Mutating an antibody Fv against a clostridial copper chaperone

The target, a copper chaperone from Clostridia: MKISIKINNLNKSTDVTTIRNILTNEEGIVACEISKAKKEVQIVYDNLTISSEDIINLIEMAGYMIES

The starting antibody Fv: VH: QVQLVQSGAEVKKPGSSVKVSCKASGYTFGGSFVSWVRQAPGQGLEYLGYIQPNVGYTNYNDKFKGRVTITADKSTSTAYMELSSLRSEDTAVYYCARHSVLEWAGYIMVWGQGTMVTVSS VL: DVVMTQSPLSLPVTLGQPASISCRSSQSLVNVDGKNYLYWFQQRPGQSPRRLIYKGSNLDSGVPDRFSGSGSGTDFTLKISRVEAEDVGVYYCMQMRQPPHTFGQGTKLEIK

In silico complex, binder last:
């Protein structure tokens, strides 16, 4: 499964590192690509292990604002 | 399973600080964070803040702005809450709670036993 | 801050009868995932709080199925189909949609 998430406050290189660390520490995340320029994270995940709702929660609980 | 053990009761004077510990034993589940909640005698529950230990992100209730500091030591699986400039109104039981934001972990929520902090002159 | 309002604040119930607790939020608790970030807790006398319901209507593990959560947006209800003696305590709703996380005032359930 693949999801694209826009993050309003994805502004700094440290945000890219933080979001990558959040995602790669979790079982079920296969790959992620983070674009500071687009304020966007593209995530490939195993939906039998982790849901898109869980991915949203992980990002939000680290202080990031997801655009609907 | 995860158990949370908090440090013992404390009696403090106004103007001092208190630091409550919350040690986890058992698995550390993924996507977890630690919340701190207090309850004054005969009153309801009040949120203080949380920490996401993996990235060190903290969020604080603005009511306690500048007085609450939440930290974590991953090597000891221990979270801490420090409340400074204590007043009599800070007399309460302080709880830590750990839970996962992940559905496969069942959104597990585990509470500590509570720590009574008494502020008296 | 999102204000959480519970009613009633005191709930005397006859053993074996149903009970219902209302919780209203000052803002919608629906997130971008379509889920309600509303939680119900039970605090028995002298004990730490225990979660009953997560994300509006999901029963927590080990919670008896006589408990149920319903509602959406700003209006939520906790129901106990048949009150038992061990259900005595204070019940809180809590929102996690928007920091700071906030609790209702609590509803004290007593057996009359």
């Amino acid at each position: 499964m693949k999801i694209s998430i826009k993050i309003n406050n994805l502004n700094k290189s440290t945000d890219v590192t933080t979001i990558r660390n959040i995602l790669t520490n979790e079982e079920g995340i296969v790959a992620c690509e983070i674009s500071k320029a687009k304020k966007e994270v593209q995530i490939v995940y195993d939906n039998l292990t982790i849901s898109s709702e869980d991915i949203i929660n992980l990002i939000e609980m680290a202080g990031y604002m997801i655009e609907s | 399973q995860v158990q949370l053990v908090q440090s013992g009761a404390e009696v403090k004077k106004p103007g001092s600080s208190v630091k409550v510990s919350c040690k986890a034993s058992g698995y550390t589940f993924g996507g977890s964070f630690v919340s701190w909640v207090r309850q004054a005698p005969g009153q309801g529950l009040e949120y203080l803040g949380y920490i996401q230990p993996n990235v060190g992100y903290t969020n604080y209730n603005d009511k306690f702005k500048g007085r609450v500091t939440i930290t974590a030591d991953k090597s000891t699986s221990t979270a801490y809450m420090e409340l400074s400039s204590l007043r009599s109104e800070d007399t309460a039981v302080y709880y830590c709670a750990r839970h996962s934001v992940l559905e496969w972990a069942g959104y597990i929520m585990v509470w500590g036993q509570g720590t009574m902090v008494t502020v008296s002159s | 801050d999102v204000v959480m309002t519970q009613s009633p604040l005191s709930l005397p119930v006859t053993l074996g009868q149903p009970a219902s607790i209302s919780c209203r939020s000052s803002q919608s608790l629906v997130n971008v995932d379509g889920k309600n970030y509303l939680y119900w807790f039970q605090q028995r006398p002298g004990q730490s709080p225990r979660r009953l319901i997560y994300k509006g209507s999901n029963l927590d593990s080990g919670v008896p199925d006589r408990f149920s959560g319903s509602g959406s947006g700003t209006d939520f209800t906790l129901k106990i189909s048949r009150v038992e003696a061990e259900d005595v305590g204070v019940y809180y709703c809590m929102q996690m949609r928007q920091p700071p996380h906030t609790f209702g005032q609590g509803t004290k359930l007593e057996i009359k």

Binder residues carry H: or L: for the heavy or light chain and are numbered sequentially along each chain; target residues have no prefix. The site is largely helical, with a hydrophobic patch (I22, L58, M61, A62) bordered by acidic residues (E26, E53, D54, E60). Initially, the heavy chain covers the patch and reaches D54 through CDR-H3, while CDR-L1 lies along E53, I56, N57 and E60. All structures and outcomes here are computed predictions, untested by experiment. Each round mutates the working design, meaning the best so far.

1. The variant with L:K35->N and L:P99->L may well bind the target less tightly than the starting design. Beforehand, L:K35 in CDR-L1 rests against E53, and L:P99 in CDR-L3 has no lasting contact. Removing a positive charge beside an acid could be costly, but the variant cannot be placed reliably and the two effects are not separated. The starting design is kept.

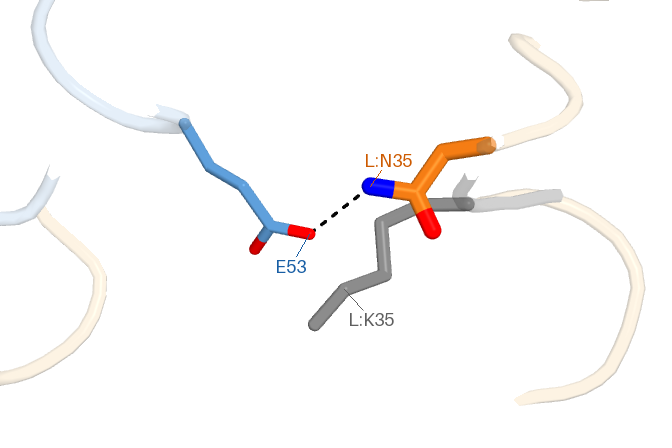
L:K35->N beside target E53, with the old side chain in gray, the new one in orange and the target residue in blue. Dashes in these pictures mark polar contacts in a single prediction; the description keeps to bonds found in a majority of the models.

2. H:S100->G, within CDR-H3, is predicted to disfavor binding strongly and is discarded. The serine makes no consistent contact and the variant has no dependable pose, so contacts do not explain the loss. Glycine may loosen the loop that presents H:V101 and H:L102 to L58.

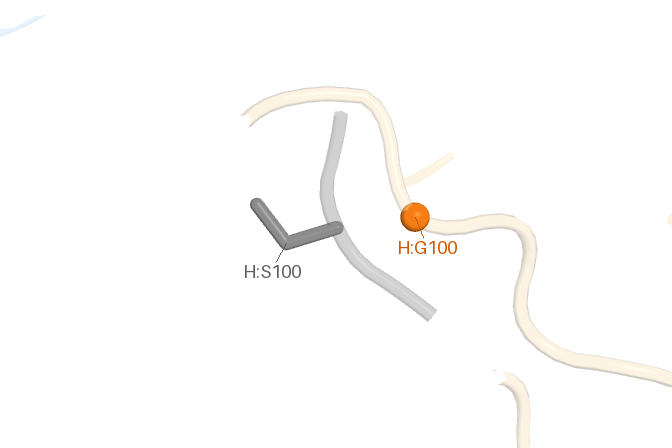
H:S100->G, with no target residue near enough to draw.

3. Computed for H:V55->H with L:H101->W: much weaker binding, so neither is kept. H:V55 in CDR-H2 sits against T18 and I22, while L:H101 in CDR-L3 only grazes M61. Both replacements are larger and might crowd the interface, although the variant's placement is too uncertain to show this.

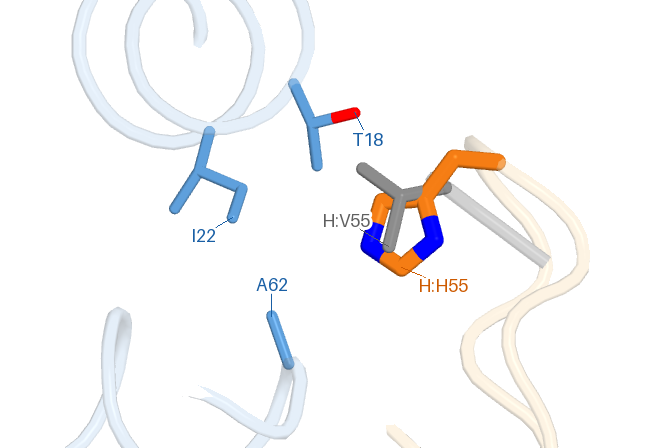
H:V55->H near target T18, I22 and A62, with the variant laid onto the earlier design's pose.

4. On this prediction, H:F29->K with H:E103->K would make binding stronger. H:E103 hydrogen-bonds to D54 through its backbone but brings a negative charge close to that aspartate. Lysine keeps the bond and removes the repulsion. This is the likelier source of the gain, since neither H:F29 nor H:K29 steadily meets the target, though neither mutation is tested alone. Both enter the working design.

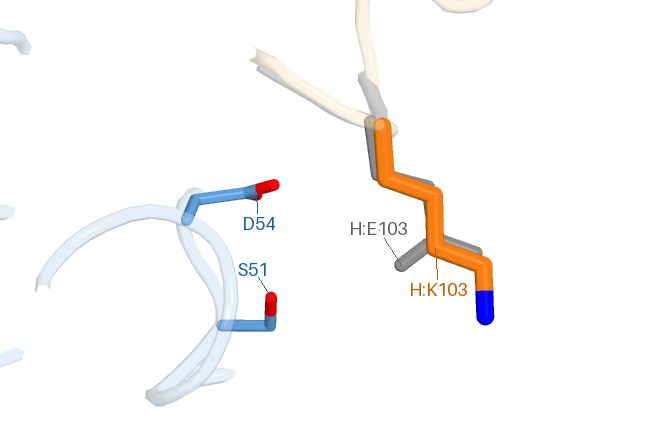
H:E103->K beside target S51 and D54.

5. Against the working design, H:Y50->K likely loses on predicted binding and is dropped. This CDR-H2 tyrosine lies against M61 and hydrogen-bonds to its backbone. A flexible, charged lysine is presumably a poor substitute beside methionine, but no trustworthy pose emerges for it.

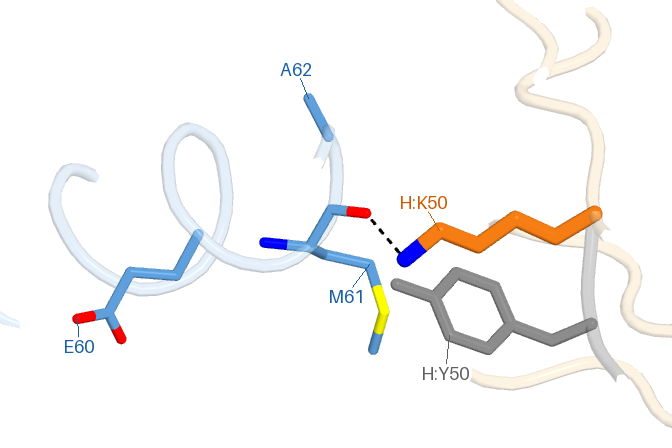
H:Y50->K near target E60, M61 and A62.

6. The H:Q52->Y variant is set against the working design, and its modelled binding is found to be superior. The CDR-H2 glutamine only brushes I22 and L58, whereas tyrosine packs against I22 and A62. Its ring probably covers hydrophobic surface that the polar amide leaves open. H:Y52 is carried forward.

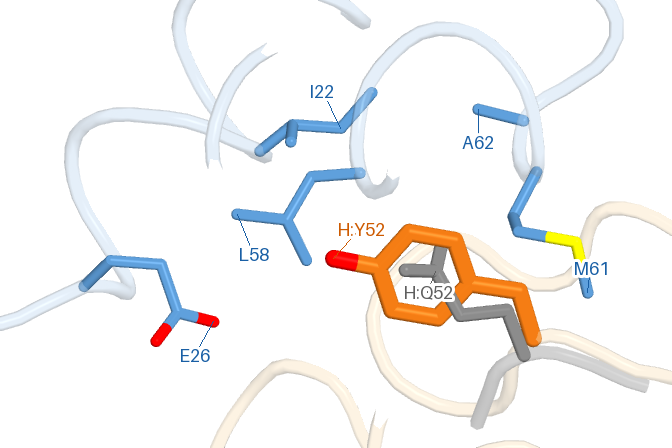
H:Q52->Y among target I22, E26, L58, M61 and A62.

7. Taken together, H:Y52->L, H:Y57->N, H:Y107->N and L:K55->R are expected to make binding less tight. H:L52 still covers the hydrophobic patch, but H:N57 exchanges packing on M61, A62 and G63 for a hydrogen bond to the A62 backbone. H:N107 loses the bond to D54, and the salt bridge from L:55 moves from E53 to D54. Elsewhere, H:G31 releases E26 and H:L102 leaves L58. The new contacts apparently fail to repay these losses, and the working design stands.

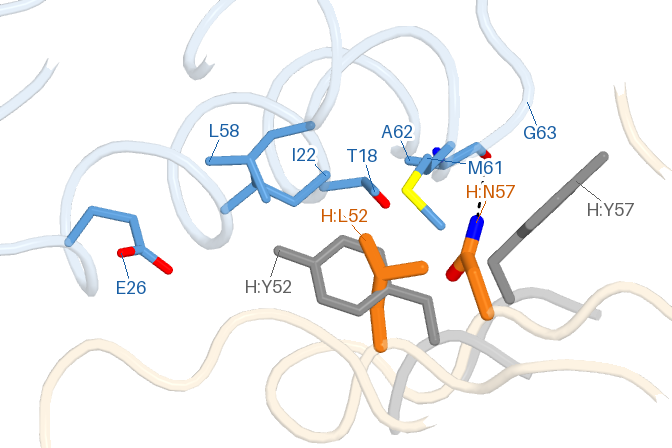
H:Y52->L and H:Y57->N near target T18, I22, M61, A62 and G63.

8. H:Y52->L with H:Y107->K, within the heavy-chain loops, greatly disfavors binding in the model. Leucine contacts M61 and A62 but gives up I22, and lysine turns the hydrogen bond with D54 into a salt bridge. Meanwhile H:L102 loses L58, and L:Y37 its bond to N57. Charge pairing seems insufficient to replace the fit of the tyrosines, so both stay.

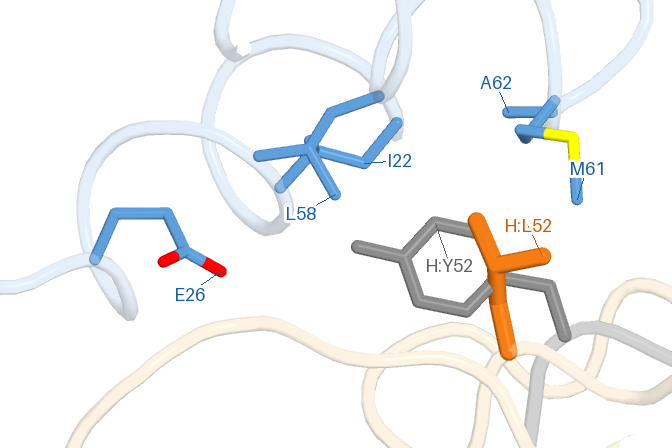
H:Y52->L among target I22, E26, L58, M61 and A62.

9. Computed for H:F33->M, H:Y52->I, H:L102->R and H:Y107->K: far weaker binding, and all are discarded. The original residues respectively contact M61, I22 and A62, D54 and L58, and D54. No reliable complex is obtained, so blame cannot be assigned, but removing aromatic rings while putting a charge beside L58 plausibly disrupts the hydrophobic center.

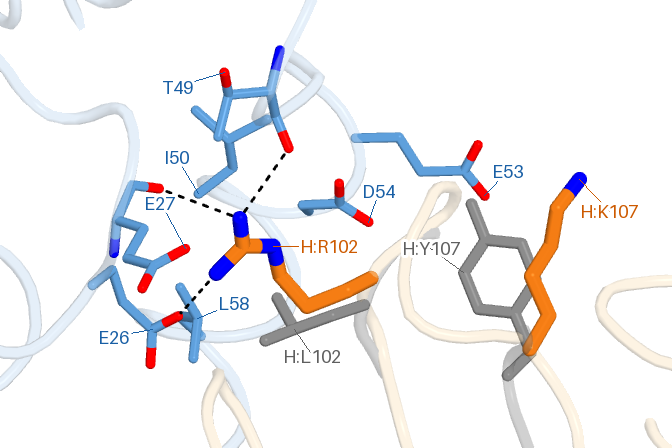
H:L102->R and H:Y107->K near target E26, E53, D54 and L58.

10. On this prediction, H:S100->G, now in the updated working design, would make binding much weaker. Neither serine nor glycine holds a target contact, and L:K55 and L:H101 even gain contacts with N57 and M61. The interface again offers no explanation, which suggests a role in loop shape. Serine is retained.

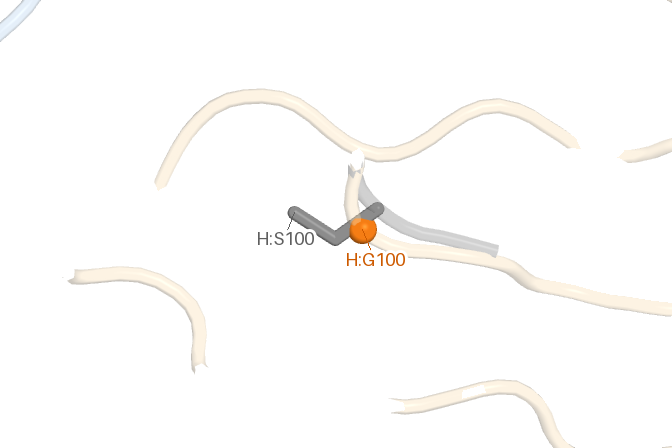
H:S100->G, with no target residue within drawing distance.

11. Against the working design, H:F33->K with L:N31->R likely loses on computed binding. H:K33 abandons the phenylalanine's packing on M61 for a salt bridge with E53. L:R31 replaces a hydrogen bond to E60 with a salt bridge and also reaches I56 and N57. These contacts belong to a different pose, however, so they are not simple additions to the existing interface. Neither mutation is kept.

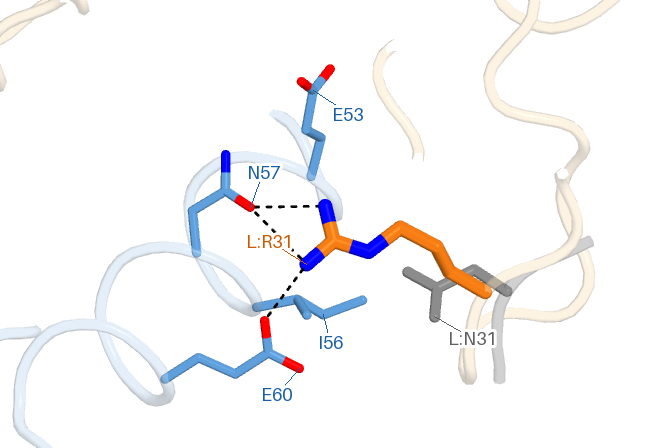
L:N31->R near target E53, I56, N57 and E60, with the old binder laid onto the new pose.

12. The variant with H:W104->S, L:D33->L, L:K35->N and L:P99->L is set against the working design, and its predicted binding is superior. H:S104 hydrogen-bonds to D54, whereas tryptophan merely skims T49. L:L33 removes a negative charge beside E53 and lies against E53 and I56. L:N35 replaces packing with a hydrogen bond to E53, and L:L99 newly reaches G63. CDR-H2 also adjusts, with H:Y52 leaving A62 and bonding to E26 and the I22 backbone. All four are carried forward, including the pair rejected in round 1, whose cost is apparently either outweighed or dependent on context.

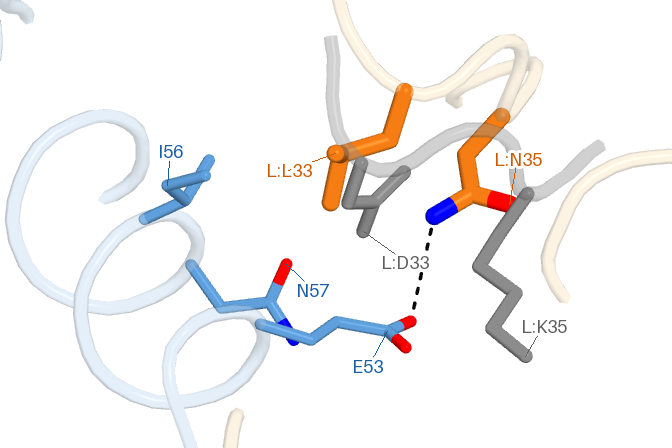
L:D33->L and L:K35->N beside target E53, I56 and N57.

13. The variant combining H:G30->V, H:L102->K, H:Y107->K and L:R97->H is predicted to bind far less tightly and is dropped. H:K102 gains a salt bridge with E26 but leaves L58, and H:K107 pairs with E53, by now the tyrosine's hydrogen-bond partner. L:H97 loses the arginine's salt bridge with E60 and its packing on M65, while H:V30 loses a marginal contact with E26. The lost interactions probably outweigh the new charge pairs.

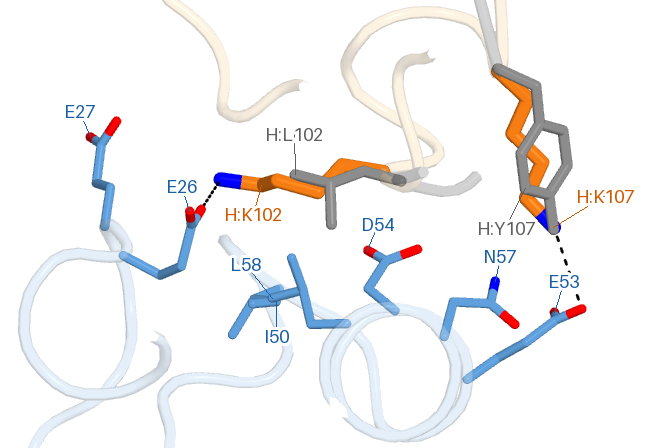
H:L102->K and H:Y107->K near target E26, I50, E53, D54 and L58.

14. L:N31->Y, within CDR-L1, disfavors modelled binding. Tyrosine spreads over I56, E60 and I66 but forfeits the asparagine's hydrogen bond to E60. L:V32 also loses I66, and H:Y50 slips from M61 to A62. The larger ring appears to displace useful contacts, and asparagine stays.

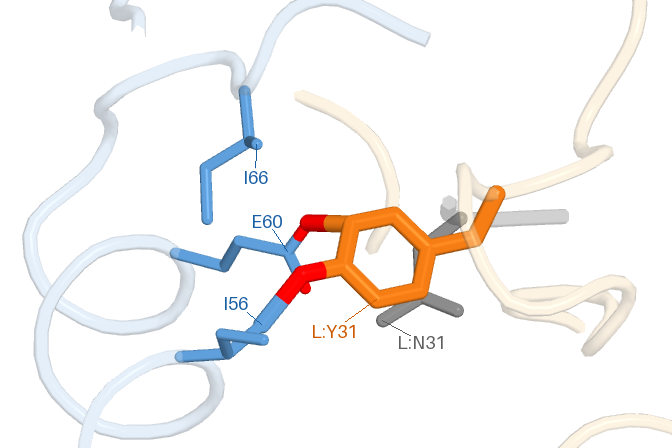
L:N31->Y beside target I56, E60 and I66.

15. Computed for H:Y57->F: essentially unaltered binding. The tyrosine now rests on T18 and I22, while phenylalanine meets T17, T18 and N21. H:Y50 loses its hold on M61 without evident net cost. The hydroxyl of H:Y57 thus seems dispensable, but the working design is unchanged.

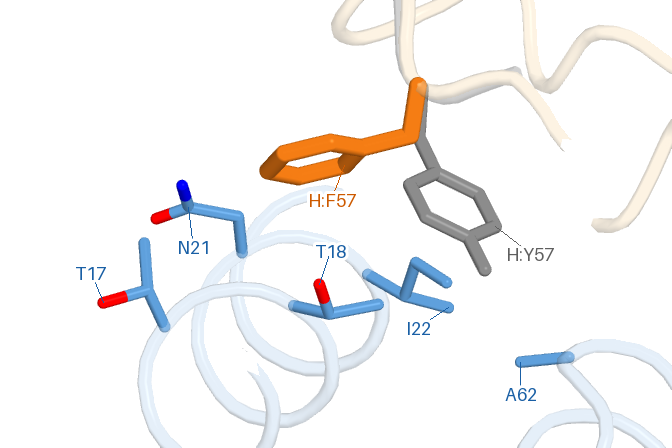
H:Y57->F near target T17, T18, N21 and I22.

16. On this prediction, H:Y57->H with H:H99->Y would make binding stronger. H:H57 preserves the ring contact with T18 and I22. In CDR-H3, H:Y99 settles against M61, which the histidine scarcely reaches, as H:Y50 and L:H101 cease packing there. H:N54 also gains a hydrogen bond to E26. Better coverage of M61 is a plausible cause, though the mutations are not separated. Both are kept.

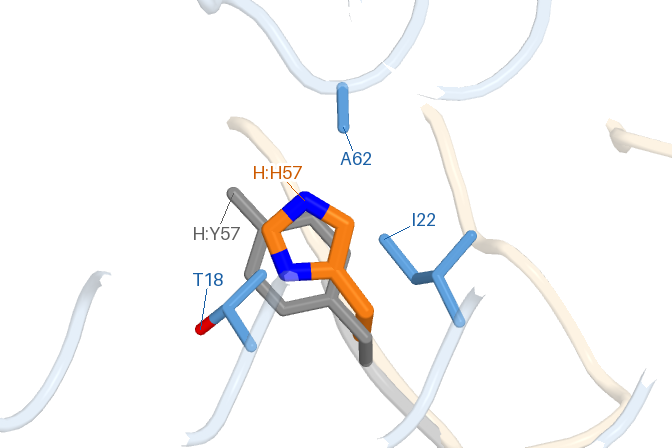
H:Y57->H beside target T18, I22 and A62.

The best design overall combines the mutations of rounds 4, 6, 12 and 16. Its interface is modelled with confidence, and its predicted binding is far better than that of the start.

Its sequence is: VH: QVQLVQSGAEVKKPGSSVKVSCKASGYTKGGSFVSWVRQAPGQGLEYLGYIYPNVGHTNYNDKFKGRVTITADKSTSTAYMELSSLRSEDTAVYYCARYSVLKSAGYIMVWGQGTMVTVSS VL: DVVMTQSPLSLPVTLGQPASISCRSSQSLVNVLGNNYLYWFQQRPGQSPRRLIYKGSNLDSGVPDRFSGSGSGTDFTLKISRVEAEDVGVYYCMQMRQLPHTFGQGTKLEIK

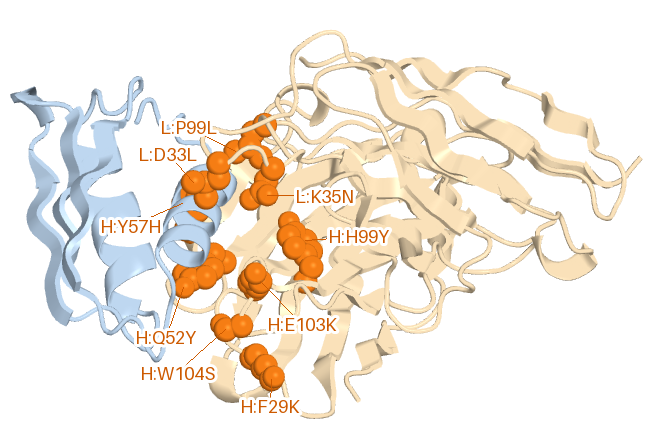
The whole final complex, with the target in pale blue, the binder in pale orange and side chains that differ from the start as orange spheres.

For this target, the predictions favor aromatic and aliphatic coverage of the hydrophobic patch. H:F33 and H:Y99 meet M61, H:Y50 bonds to its backbone, and H:V101 and H:L102 cover L58. Tyrosine at H:52, the only gain shown in isolation, combines packing on I22 with a hydrogen bond to E26. H:57 appears to accept several kinds of ring.

Along the acidic border, they favor hydrogen-bond donors and the removal of nearby negative charge. H:K103 and H:S104 serve D54, while H:Y107, L:N35 and L:K55 serve E53, with nonpolar L:L33 alongside. L:N31, L:Y37 and L:R97 hold E60. Most of these preferences are inferred from contacts or grouped mutations.

The predictions disfavor glycine at H:100, although that position makes no steady contact, along with lysine at H:50 and bulky residues at L:31. They also discourage adding positive charge indiscriminately: every variant that puts lysine or arginine at H:33, H:50, H:102 or H:107 fares worse, even where a salt bridge forms. The favored binder complements the target's acids while preserving its hydrophobic packing.